# Shaping an antibody interface against a LytTR domain protein

The target was a Fibrella protein containing a DNA-binding domain of the LytTR family of transcriptional regulators. The site centered on its T55–N56 loop and the following strand, G57 through L61. It extended to Q27 and M30, the helical residues C38 and E39, and the loops bearing Q90, H91, S107 and N108.

Target sequence: MTTASQTAPGPTKIAGTPPQATLQIYQHNMGQQRMPVCELVLLQSNANYTWLVWTNGQRLLMPRTLKYYESKLPTSGFVRLHRNCTVNVQHIKAITRKVRVVEVQLSNGVCLTVARRRWTLVKRQFSQLGIS

Starting antibody Fv: VH: QVQLQQSDAELVKPGASVKISCKASGYNVIRSSIHWVKQKPEQGLEWIGYIYPLSGSTKYNEKFKGKATLTADKSSSTAYMQLNSLTSEDSAVYFCKMSPLDYWGQGTTLTVSS VL: DIVMTQSQKFMSTSLGNRVSVTCKASQNIQDNVAWFQQKPGQSPKTLIYSASNRFSGVPDRFTGSGSGTDFTLTINNVQSEDLAEYFCQQSYSFPITFGGGTKLEIK

Backbone model:
């Protein structure tokens, strides 16, 4: 018998991310493009590369680090869940607290885990953004 | 369960306009892109464009600029596509599709006939 | 525009067999491929996204593979309900484009 878990819905109001904010990216054979930040769901590191995952169906691997892209994003609206993953809080669908981990479900169906020892920091960041 | 319900089939005359709706249930559409796709009988699929309802931002296939206009109503979780200056070449089945979760509407058949 | 080519328009097989539907992109699109199934008179249904990930509720006999330019949808243990047309789609760059489709017939 497992311990009871708590699930809360993700935020419906958007804090800190202007709707018109853009992120410049470079795609081979297509050059530089400006992408709407509000449609960016998550950033996932892959060694020295970063996956940029968008609501429009694109999943693009970029030859820059996670930190590089984080430095180009608005200072609010994004939370680092662990060393390899940063999420757009606008795209958090649900948060489920379990005994050893917290699960964060995103709008694209991806479910991420946050270790208990890291949760204290993440929880503080959520509070500062108005996320319950 | 996510469902996309489209408006009923339309029979219209050349030169008219039509507005097709796509209502989402079981999911708040403000976190999704809504895409529109055209399929003529015995032919492949053509992407028309998408709208991101939260921002109102749109992207169009150049082929359909001026032909199609995409809008959305966040409060009712409904996306719309208006098609203008209809000709027989616009007769097709039109689908909406949610992204990134990739659920499809049931399709709306448009027949443009004199 | 990125052209998605499905070189086989028709394929015929028997129940229980394995079939592979191929799709070639005109340029490297990383893993930005989805596969759809469309049965006669119905809307498309998503099978695979990001080249190899099964969509919710899709039987595990459907598998996707490939990256770059060459992609494959494999149907193992073909069932009678797999009678359909299969399309690939790229979402790497706009406009989004689809393959021409492959119709699978069951003998």
């Amino acid at each position: 018998m497992t311990t009871a878990s708590q699930t809360a819905p993700g935020p419906t109001k958007i804090a800190g991310t202007p709707p018109q904010a853009t992120l410049q990216i470079y795609q081979h054979n297509m050059g530089q493009q400006r992408m709407p930040v509000c449609e960016l769901v998550l950033l996932q590191s892959n060694a020295n590369y970063t996956w940029l995952v968008w609501t429009n169906g694109q999943r693009l691997l970029m030859p820059r680090t996670l930190k590089y892209y984080e430095s180009k994003l608005p200072t609010s609206g994004f939370v680092r869940l662990h060393r390899n993953c940063t999420v757009n809080v606008q795209h958090i669908k649900a948060i489920t607290r379990k005994v050893r981990v917290v699960e964060v479900q995103l709008s694209n169906g991806v479910c991420l885990t946050v270790a208990r020892r890291r949760w204290t920091l993440v929880k503080r960041q959520f509070s500062q953004l108005g996320i319950s | 369960q996510v469902q996309l319900q489209q408006s009923d089939a339309e029979l219209v005359k050349p030169g008219a306009s039509v507005k097709i709706s796509c209502k989402a249930s079981g999911y708040n559409v403000i976190r999704s892109s809504i895409h529109w796709v055209k399929q003529k009988p015995e032919q492949g699929l053509e992407w028309i464009g998408y709208i991101y309802p939260l921002s109102g931002s749109t992207k169009y296939n150049e082929k359909f600029k001026g032909k199609a206009t995409l809008t959305a109503d966040k409060s009712s979780s409904t996306a719309y596509m208006q098609l203008n200056s209809l000709t027989s070449e616009d007769s097709a089945v039109y689908f909406c599709k949610m992204s990134p979760l990739d659920y499809w509407g049931q399709g709306t058949t448009l027949t443009v006939s004199s | 525009d990125i052209v998605m080519t499905q070189s086989q328009k028709f394929m015929s097989t028997s129940l229980g067999n394995r079939v592979s539907v191929t799709c070639k992109a005109s340029q490297n699109i990383q893993d930005n491929v989805a596969w759809f199934q469309q049965k006669p008179g119905q809307s498309p249904k998503t099978l695979i996204y990001s080249a190899s990930n099964r969509f919710s509720g899709v039987p595990d006999r459907f598998t996707g593979s490939g990256s770059g330019t060459d992609f494959t949808l494999t149907i193992n243990n073909v069932q009678s309900e797999d009678l359909a047309e299969y399309f690939c789609q790229q979402s790497y760059s706009f406009p989004i484009t689809f393959g021409g489709g492959t119709k699978l017939e069951i003998k």

Antibody residues are marked HC for heavy chain or LC for light chain and numbered sequentially along each chain, not by an antibody scheme. All structures and binding outcomes here were predicted from modeled interfaces, not measured.

At the start, the HC loops covered target E39, T55, N56 and the H91 and N108 regions, while the LC loops lay mainly along the strand around target R59. Each trial was built on the best design so far and compared with it.

## Trial 1: HC Y52L + LC Q30N

HC Y52, in CDR-H2, rested against target C38, E39, T55 and H91 and hydrogen-bonded to Q90, H91 and the C38 backbone. LC Q30, in CDR-L1, touched target L61 and bonded to its backbone. The variant was predicted to bind far more weakly and could not be placed reliably. Losing the broad aromatic face, shortening the amide's reach, or both may have been responsible.

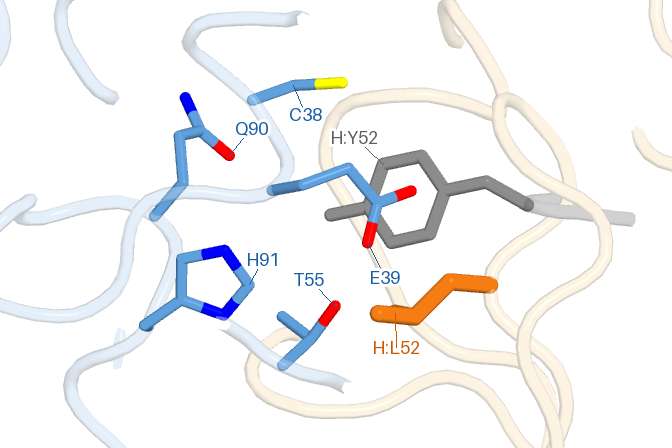
HC Y52L, with the old side chain in gray, the new one in orange, and target C38, E39, T55, Q90 and H91 in blue. In every panel, a dashed line is a polar contact in that particular model; the description keeps to bonds found in a majority of the models.

## Trial 2: LC D31F

LC D31, in CDR-L1, formed a salt bridge with target R59. Phenylalanine was predicted to destabilize the complex severely, and no dependable binding geometry emerged. Because this substitution stood alone, it pointed to the importance of the charge pair: a bulky, neutral ring probably could not replace a carboxylate beside arginine.

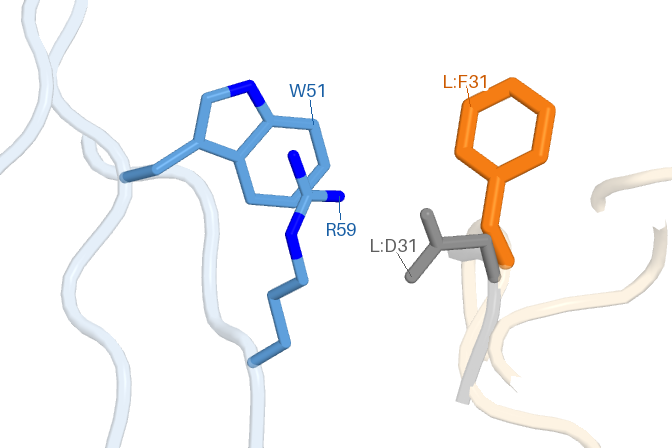
LC D31F beside target W51 and R59, with the variant laid onto the earlier pose.

## Trial 3: HC L101F + LC I96V

HC L101, in CDR-H3, leaned on target N108, while LC I96, in CDR-L3, grazed target N56. The pair underperformed in silico. The phenylalanine only brushed target G57, N108 and V110, and the valine made no lasting contact. HC R31 rearranged its contacts, and HC Y27 lost its bond to the target S107 backbone. The larger ring may have fitted poorly, though this trial did not separate the substitutions.

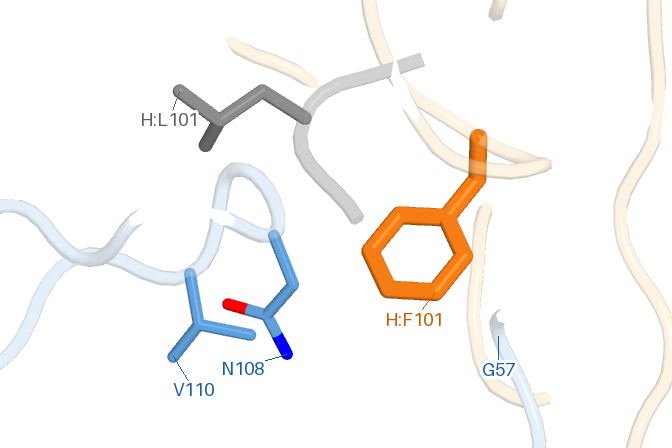
HC L101F near target G57, N108 and V110, with the old binder laid onto the new pose.

## Trial 4: HC Y52F + HC S99T

HC Y52 both packed and hydrogen-bonded around target C38 and H91, and HC S99, in CDR-H3, sat against target N56. This variant was predicted to bind more tightly and became the best design so far.

HC F52 kept the packing against target C38, E39, T55 and H91 without the tyrosine's hydrogen bonds. HC T99 bonded to the target T55 backbone, and HC Y50 gained a bond to target N56. The ring thus seemed to matter more than its hydroxyl, while threonine's branching may have held its own hydroxyl in a useful orientation. Neither substitution could be credited alone, and both were carried forward.

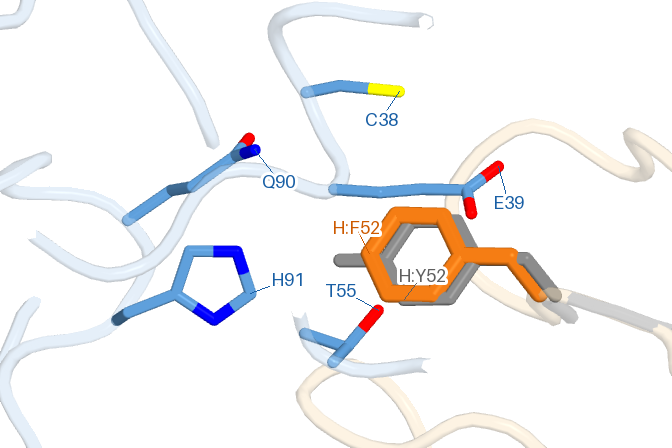
HC Y52F among target C38, E39, T55, Q90 and H91.

## Trial 5: LC Q30W + LC D31M

LC Q30 bonded to the target L61 backbone, and LC D31 paired with target R59. By the model, the variant was much less likely to bind, and its placement was uncertain. Two hydrophobic side chains probably suited this polar stretch poorly. As in trial 2, the charge opposite the arginine was gone, although tryptophan's bulk may also have contributed.

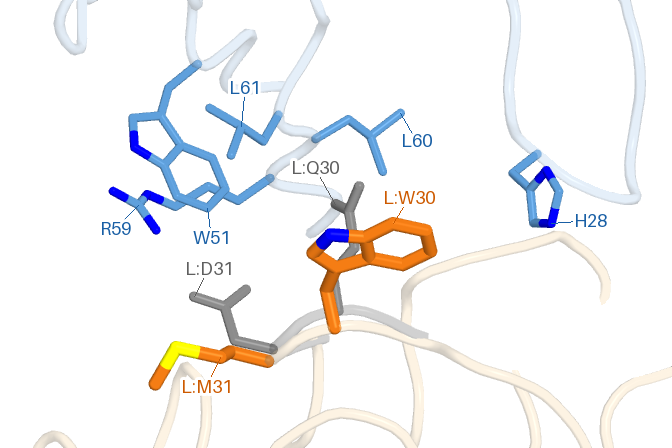
LC Q30W + LC D31M laid onto the earlier pose, near target H28, W51, R59, L60 and L61.

## Trial 6: HC S57T + LC F94S

HC S57, in CDR-H2, lightly touched target E39, and LC F94, in CDR-L3, lay against target N56 and Q58. Together the substitutions were predicted to destabilize the complex greatly. The threonine only skimmed target P36 and E39, the serine held no stable contact, and HC R31 lost its bond to the target P11 backbone. Removing the ring from the center of the site was the likelier cause, but it was not tested alone.

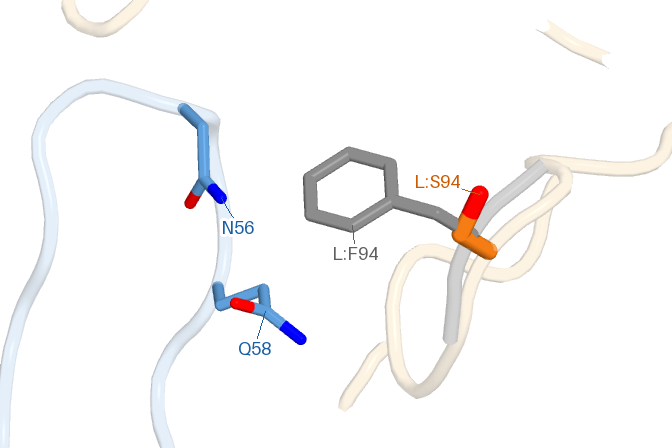
LC F94S beside target N56 and Q58.

## Trial 7: HC S57G

HC S57 had only a glancing contact with target E39. With glycine there, the antibody was predicted to bind about as tightly as before, and the substitution was not kept. That contact disappeared, as did a bond from HC R31 to the target I92 backbone. The serine side chain apparently contributed little in this design.

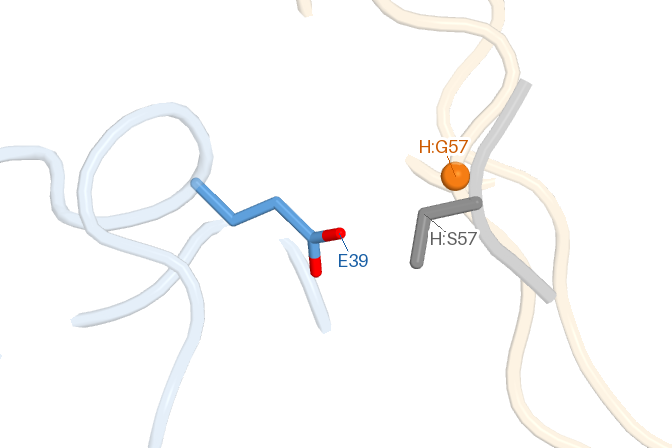
HC S57G beside target E39.

## Trial 8: LC S93G

LC S93, in CDR-L3, rested on target M30. The glycine variant outperformed the best design so far in silico and took its place.

LC G93 only grazed target M30 and Q58, but contacts shifted elsewhere. HC S33 gained a bond to the target T55 backbone, HC S57 bonded to target E39, and HC T99 settled against target N56. Meanwhile, LC F94 left target N56, and LC S91 and HC R31 lost bonds to the backbones of target G57 and I92, respectively. Glycine permits backbone shapes that other residues resist, so it may have let the Fv seat itself better.

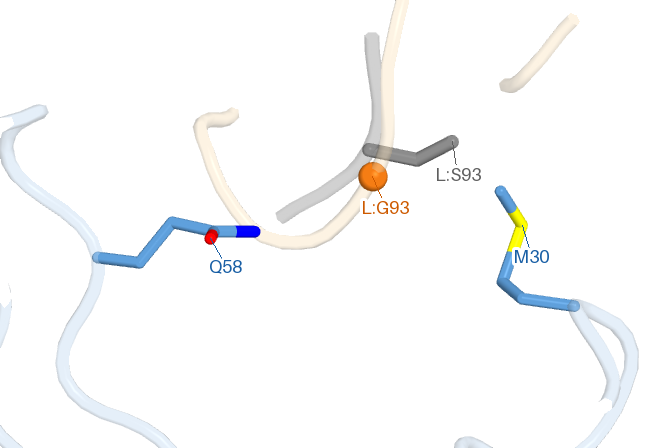
LC S93G near target M30 and Q58.

## Trial 9: HC N28L + LC I96V

Neither HC N28, in CDR-H1, nor LC I96 consistently touched the target at this stage. The variant was about equally likely to bind, by the model, and was set aside. Neither new side chain engaged the target. Other changes may have balanced out: LC F94 regained target N56, for example, while HC T99 lost it.

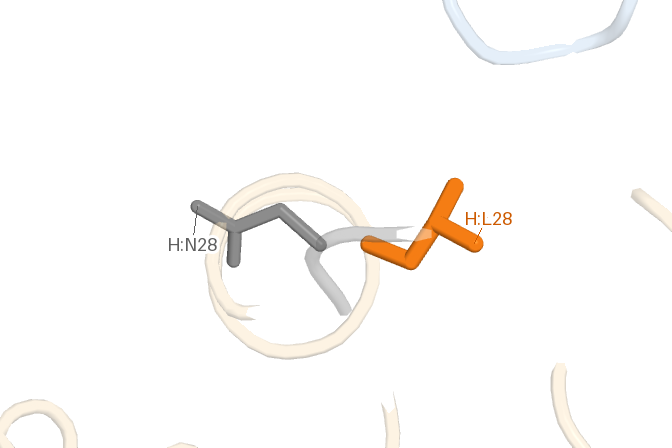
HC N28L, with no target residue close enough to draw.

## Trial 10: LC S52T

LC S52, in CDR-L2, had no regular contact with the target. Predicted binding was essentially unchanged, so serine stayed. Threonine made no lasting contact either, suggesting that its extra methyl group lay outside the interface.

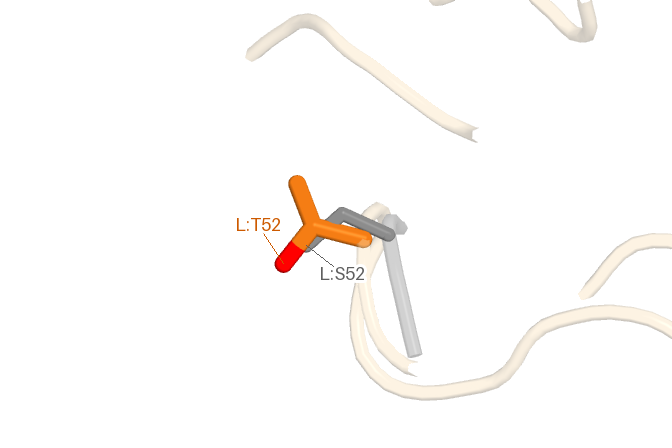
LC S52T, with no target residue near enough to show.

## Trial 11: HC N28L

HC N28, which lacked a steady target partner, was now replaced alone. The variant performed about the same in silico and was not adopted. Leucine also found no partner. Bonds from HC Y27 to the target S107 backbone and from HC S33 to the target T55 backbone dropped out, so neither appeared essential.

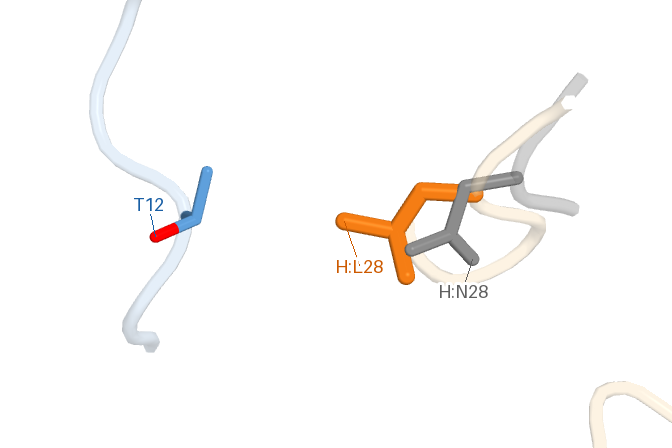
HC N28L near target T12.

## Trial 12: HC F52W + HC P100D

HC F52 fitted against target C38, E39, T55 and H91, and HC P100, in CDR-H3, against target T55 and N108. A large destabilization of the complex was predicted, with no trustworthy pose. Tryptophan may have been too big for a space that accepted phenylalanine and tyrosine. Alternatively, aspartate may have loosened a loop that proline had constrained, while putting a charge against neutral residues.

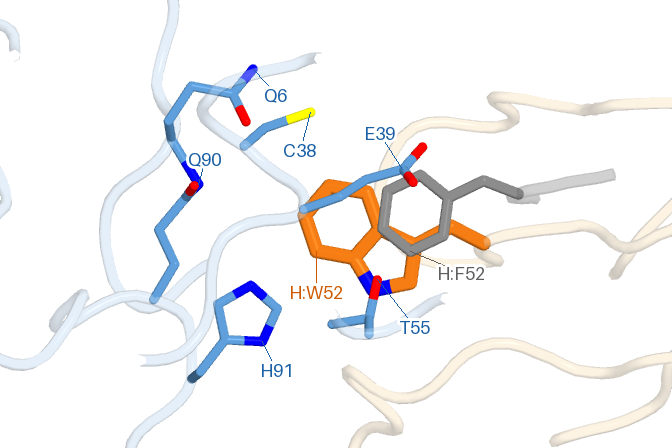
HC F52W with target Q6, C38, E39, T55, Q90 and H91.

## Trial 13: HC R31F + HC Y50R

HC R31, in CDR-H1, bonded to the backbones of target P11 and Q90 and lay against H91 and S107. HC Y50, in CDR-H2, both packed against and bonded to target E39 and N56. Replacing them made the antibody far less likely to bind, by the model, and its new contacts could not be assigned. Phenylalanine lacked arginine's hydrogen-bond donors, and the new arginine, despite a charge complementary to target E39, may not have reproduced tyrosine's fit. Either could have caused the decline.

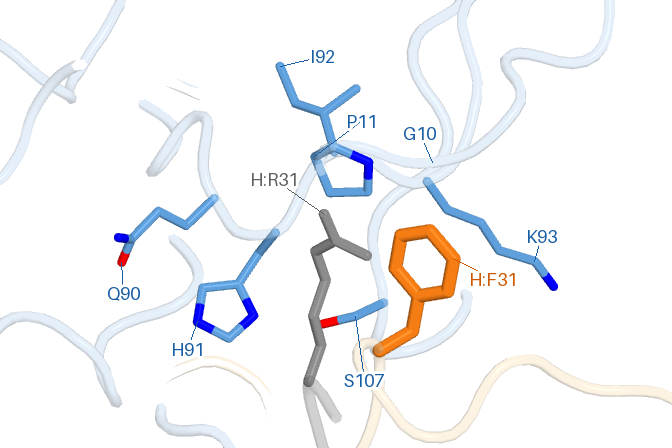
HC R31F with target residues including P11, Q90, H91 and S107.

## Trial 14: HC N28L + LC S52T

HC N28 and LC S52 both lacked persistent target contacts. Their joint replacement was predicted to leave the complex about as stable and was not retained. The new residues also stayed unengaged, and HC Y27 again lost its bond to target S107. Two individually neutral substitutions showed no sign of cooperating.

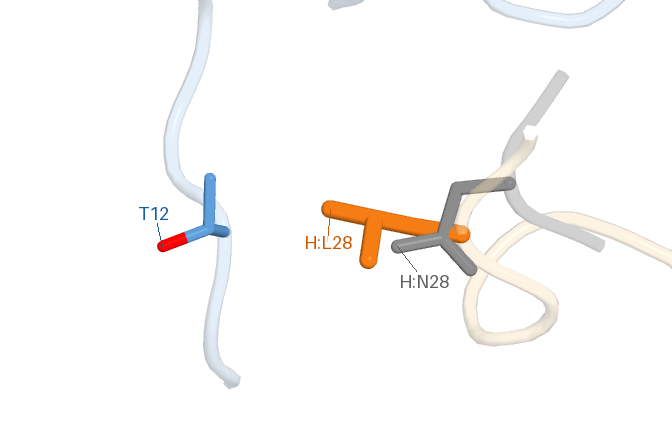
HC N28L shown with target T12.

## Trial 15: HC D102R

HC D102, in CDR-H3, made no sustained contact with the target. Reversing its charge left predicted binding about level, and aspartate remained. The arginine just reached target G57, which HC T99 now also touched, while HC S33 lost its bond to the target T55 backbone. With no charged target partner, the sign of this residue seemed to matter little.

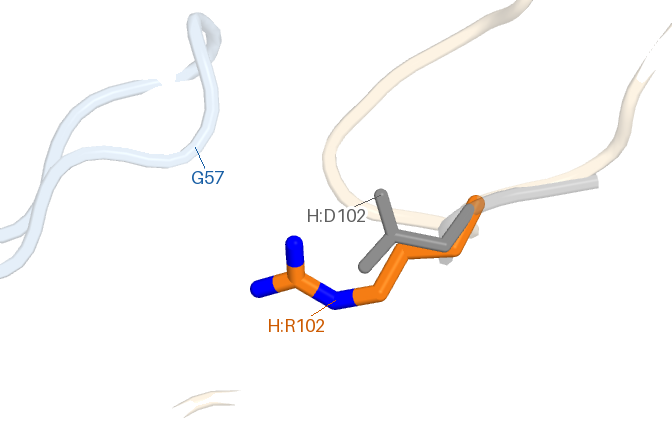
HC D102R near target G57.

## Trial 16: HC F52Y + HC L101F

HC F52 sat against target C38, E39, T55 and H91, while HC L101 now only brushed target S107, N108 and G109. In silico, the variant roughly matched the best design so far without displacing it.

Tyrosine restored bonds to target H91 and the C38 backbone, and HC F101 pressed against the residues that leucine had brushed. However, HC R31 lost its bond to target P11, and HC P100 its packing against target T55. Gains and losses may have canceled. Compared with trial 3, the fit of HC F101 appeared to depend on the surrounding design.

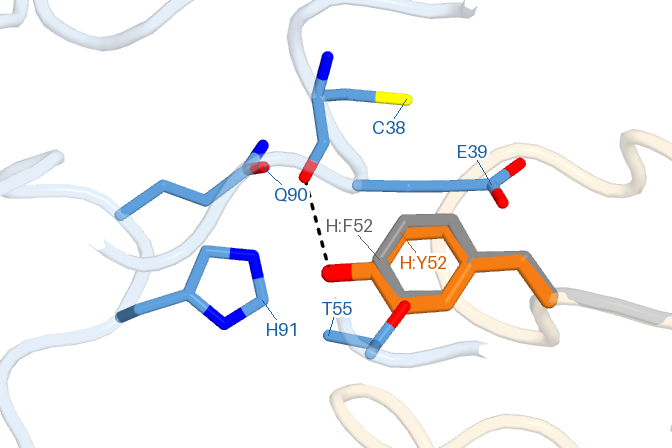
HC F52Y among target C38, E39, T55, Q90 and H91.

## Trial 17: LC I96V

LC I96 had no firm target contact. The valine variant was predicted to bind about as tightly and was not kept. Valine likewise stayed clear, although LC S91 regained its bond to the target G57 backbone and LC F94 its contact with target N56. This result hinted that HC L101F had caused the decline in trial 3, though the background differed.

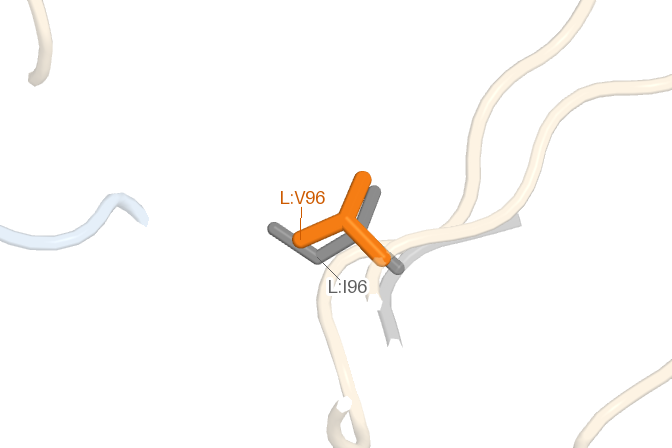
LC I96V, with no target residue within drawing distance.

## The final design and what the target wants

The best design overall carried HC Y52F + HC S99T + LC S93G. It was predicted to bind more tightly than the start, with moderate confidence in the modeled interface.

Final sequence: VH: QVQLQQSDAELVKPGASVKISCKASGYNVIRSSIHWVKQKPEQGLEWIGYIFPLSGSTKYNEKFKGKATLTADKSSSTAYMQLNSLTSEDSAVYFCKMTPLDYWGQGTTLTVSS VL: DIVMTQSQKFMSTSLGNRVSVTCKASQNIQDNVAWFQQKPGQSPKTLIYSASNRFSGVPDRFTGSGSGTDFTLTINNVQSEDLAEYFCQQSYGFPITFGGGTKLEIK

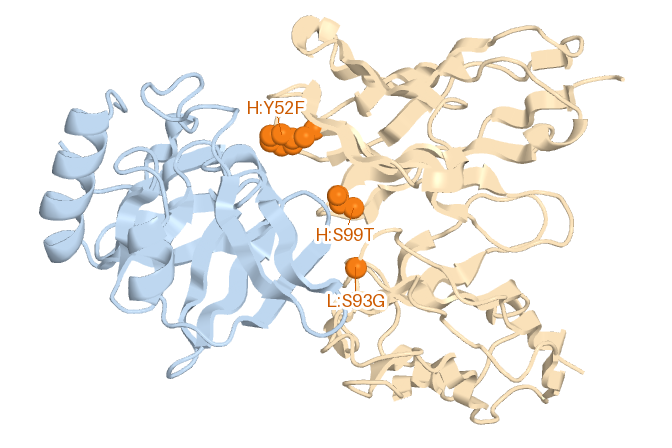
The whole final complex, with the target in pale blue, the antibody in pale orange, and side chains that differ from the start as orange spheres.

The predictions favored aromatic packing surrounded by well-placed polar groups. They supported a single six-membered ring at HC 52, against target C38, E39, T55 and H91, and an acidic side chain at LC 31, opposite target R59. Glycine at LC 93 was the only improvement isolated by a single substitution. Threonine at HC 99, bonding to the target T55 backbone, was favored together with HC F52.

The predictions also favored keeping hydrogen-bonding side chains at HC R31 and LC Q30, aromatic rings at HC Y50 and LC F94, and proline at HC 100, although each was changed only as part of a pair. HC S33 and HC H35 held the target T55–N56 loop, and LC N32 and LC Y92 engaged the following strand, but none was varied.

By the model, the clearest thing to avoid was a hydrophobic replacement for LC D31. Leucine or tryptophan at HC 52 and serine at LC 94 also appeared in strongly disfavored pairs. The substitutions tried at HC 28, HC 102, LC 52 and LC 96, all with little or no target contact, offered no predicted gain.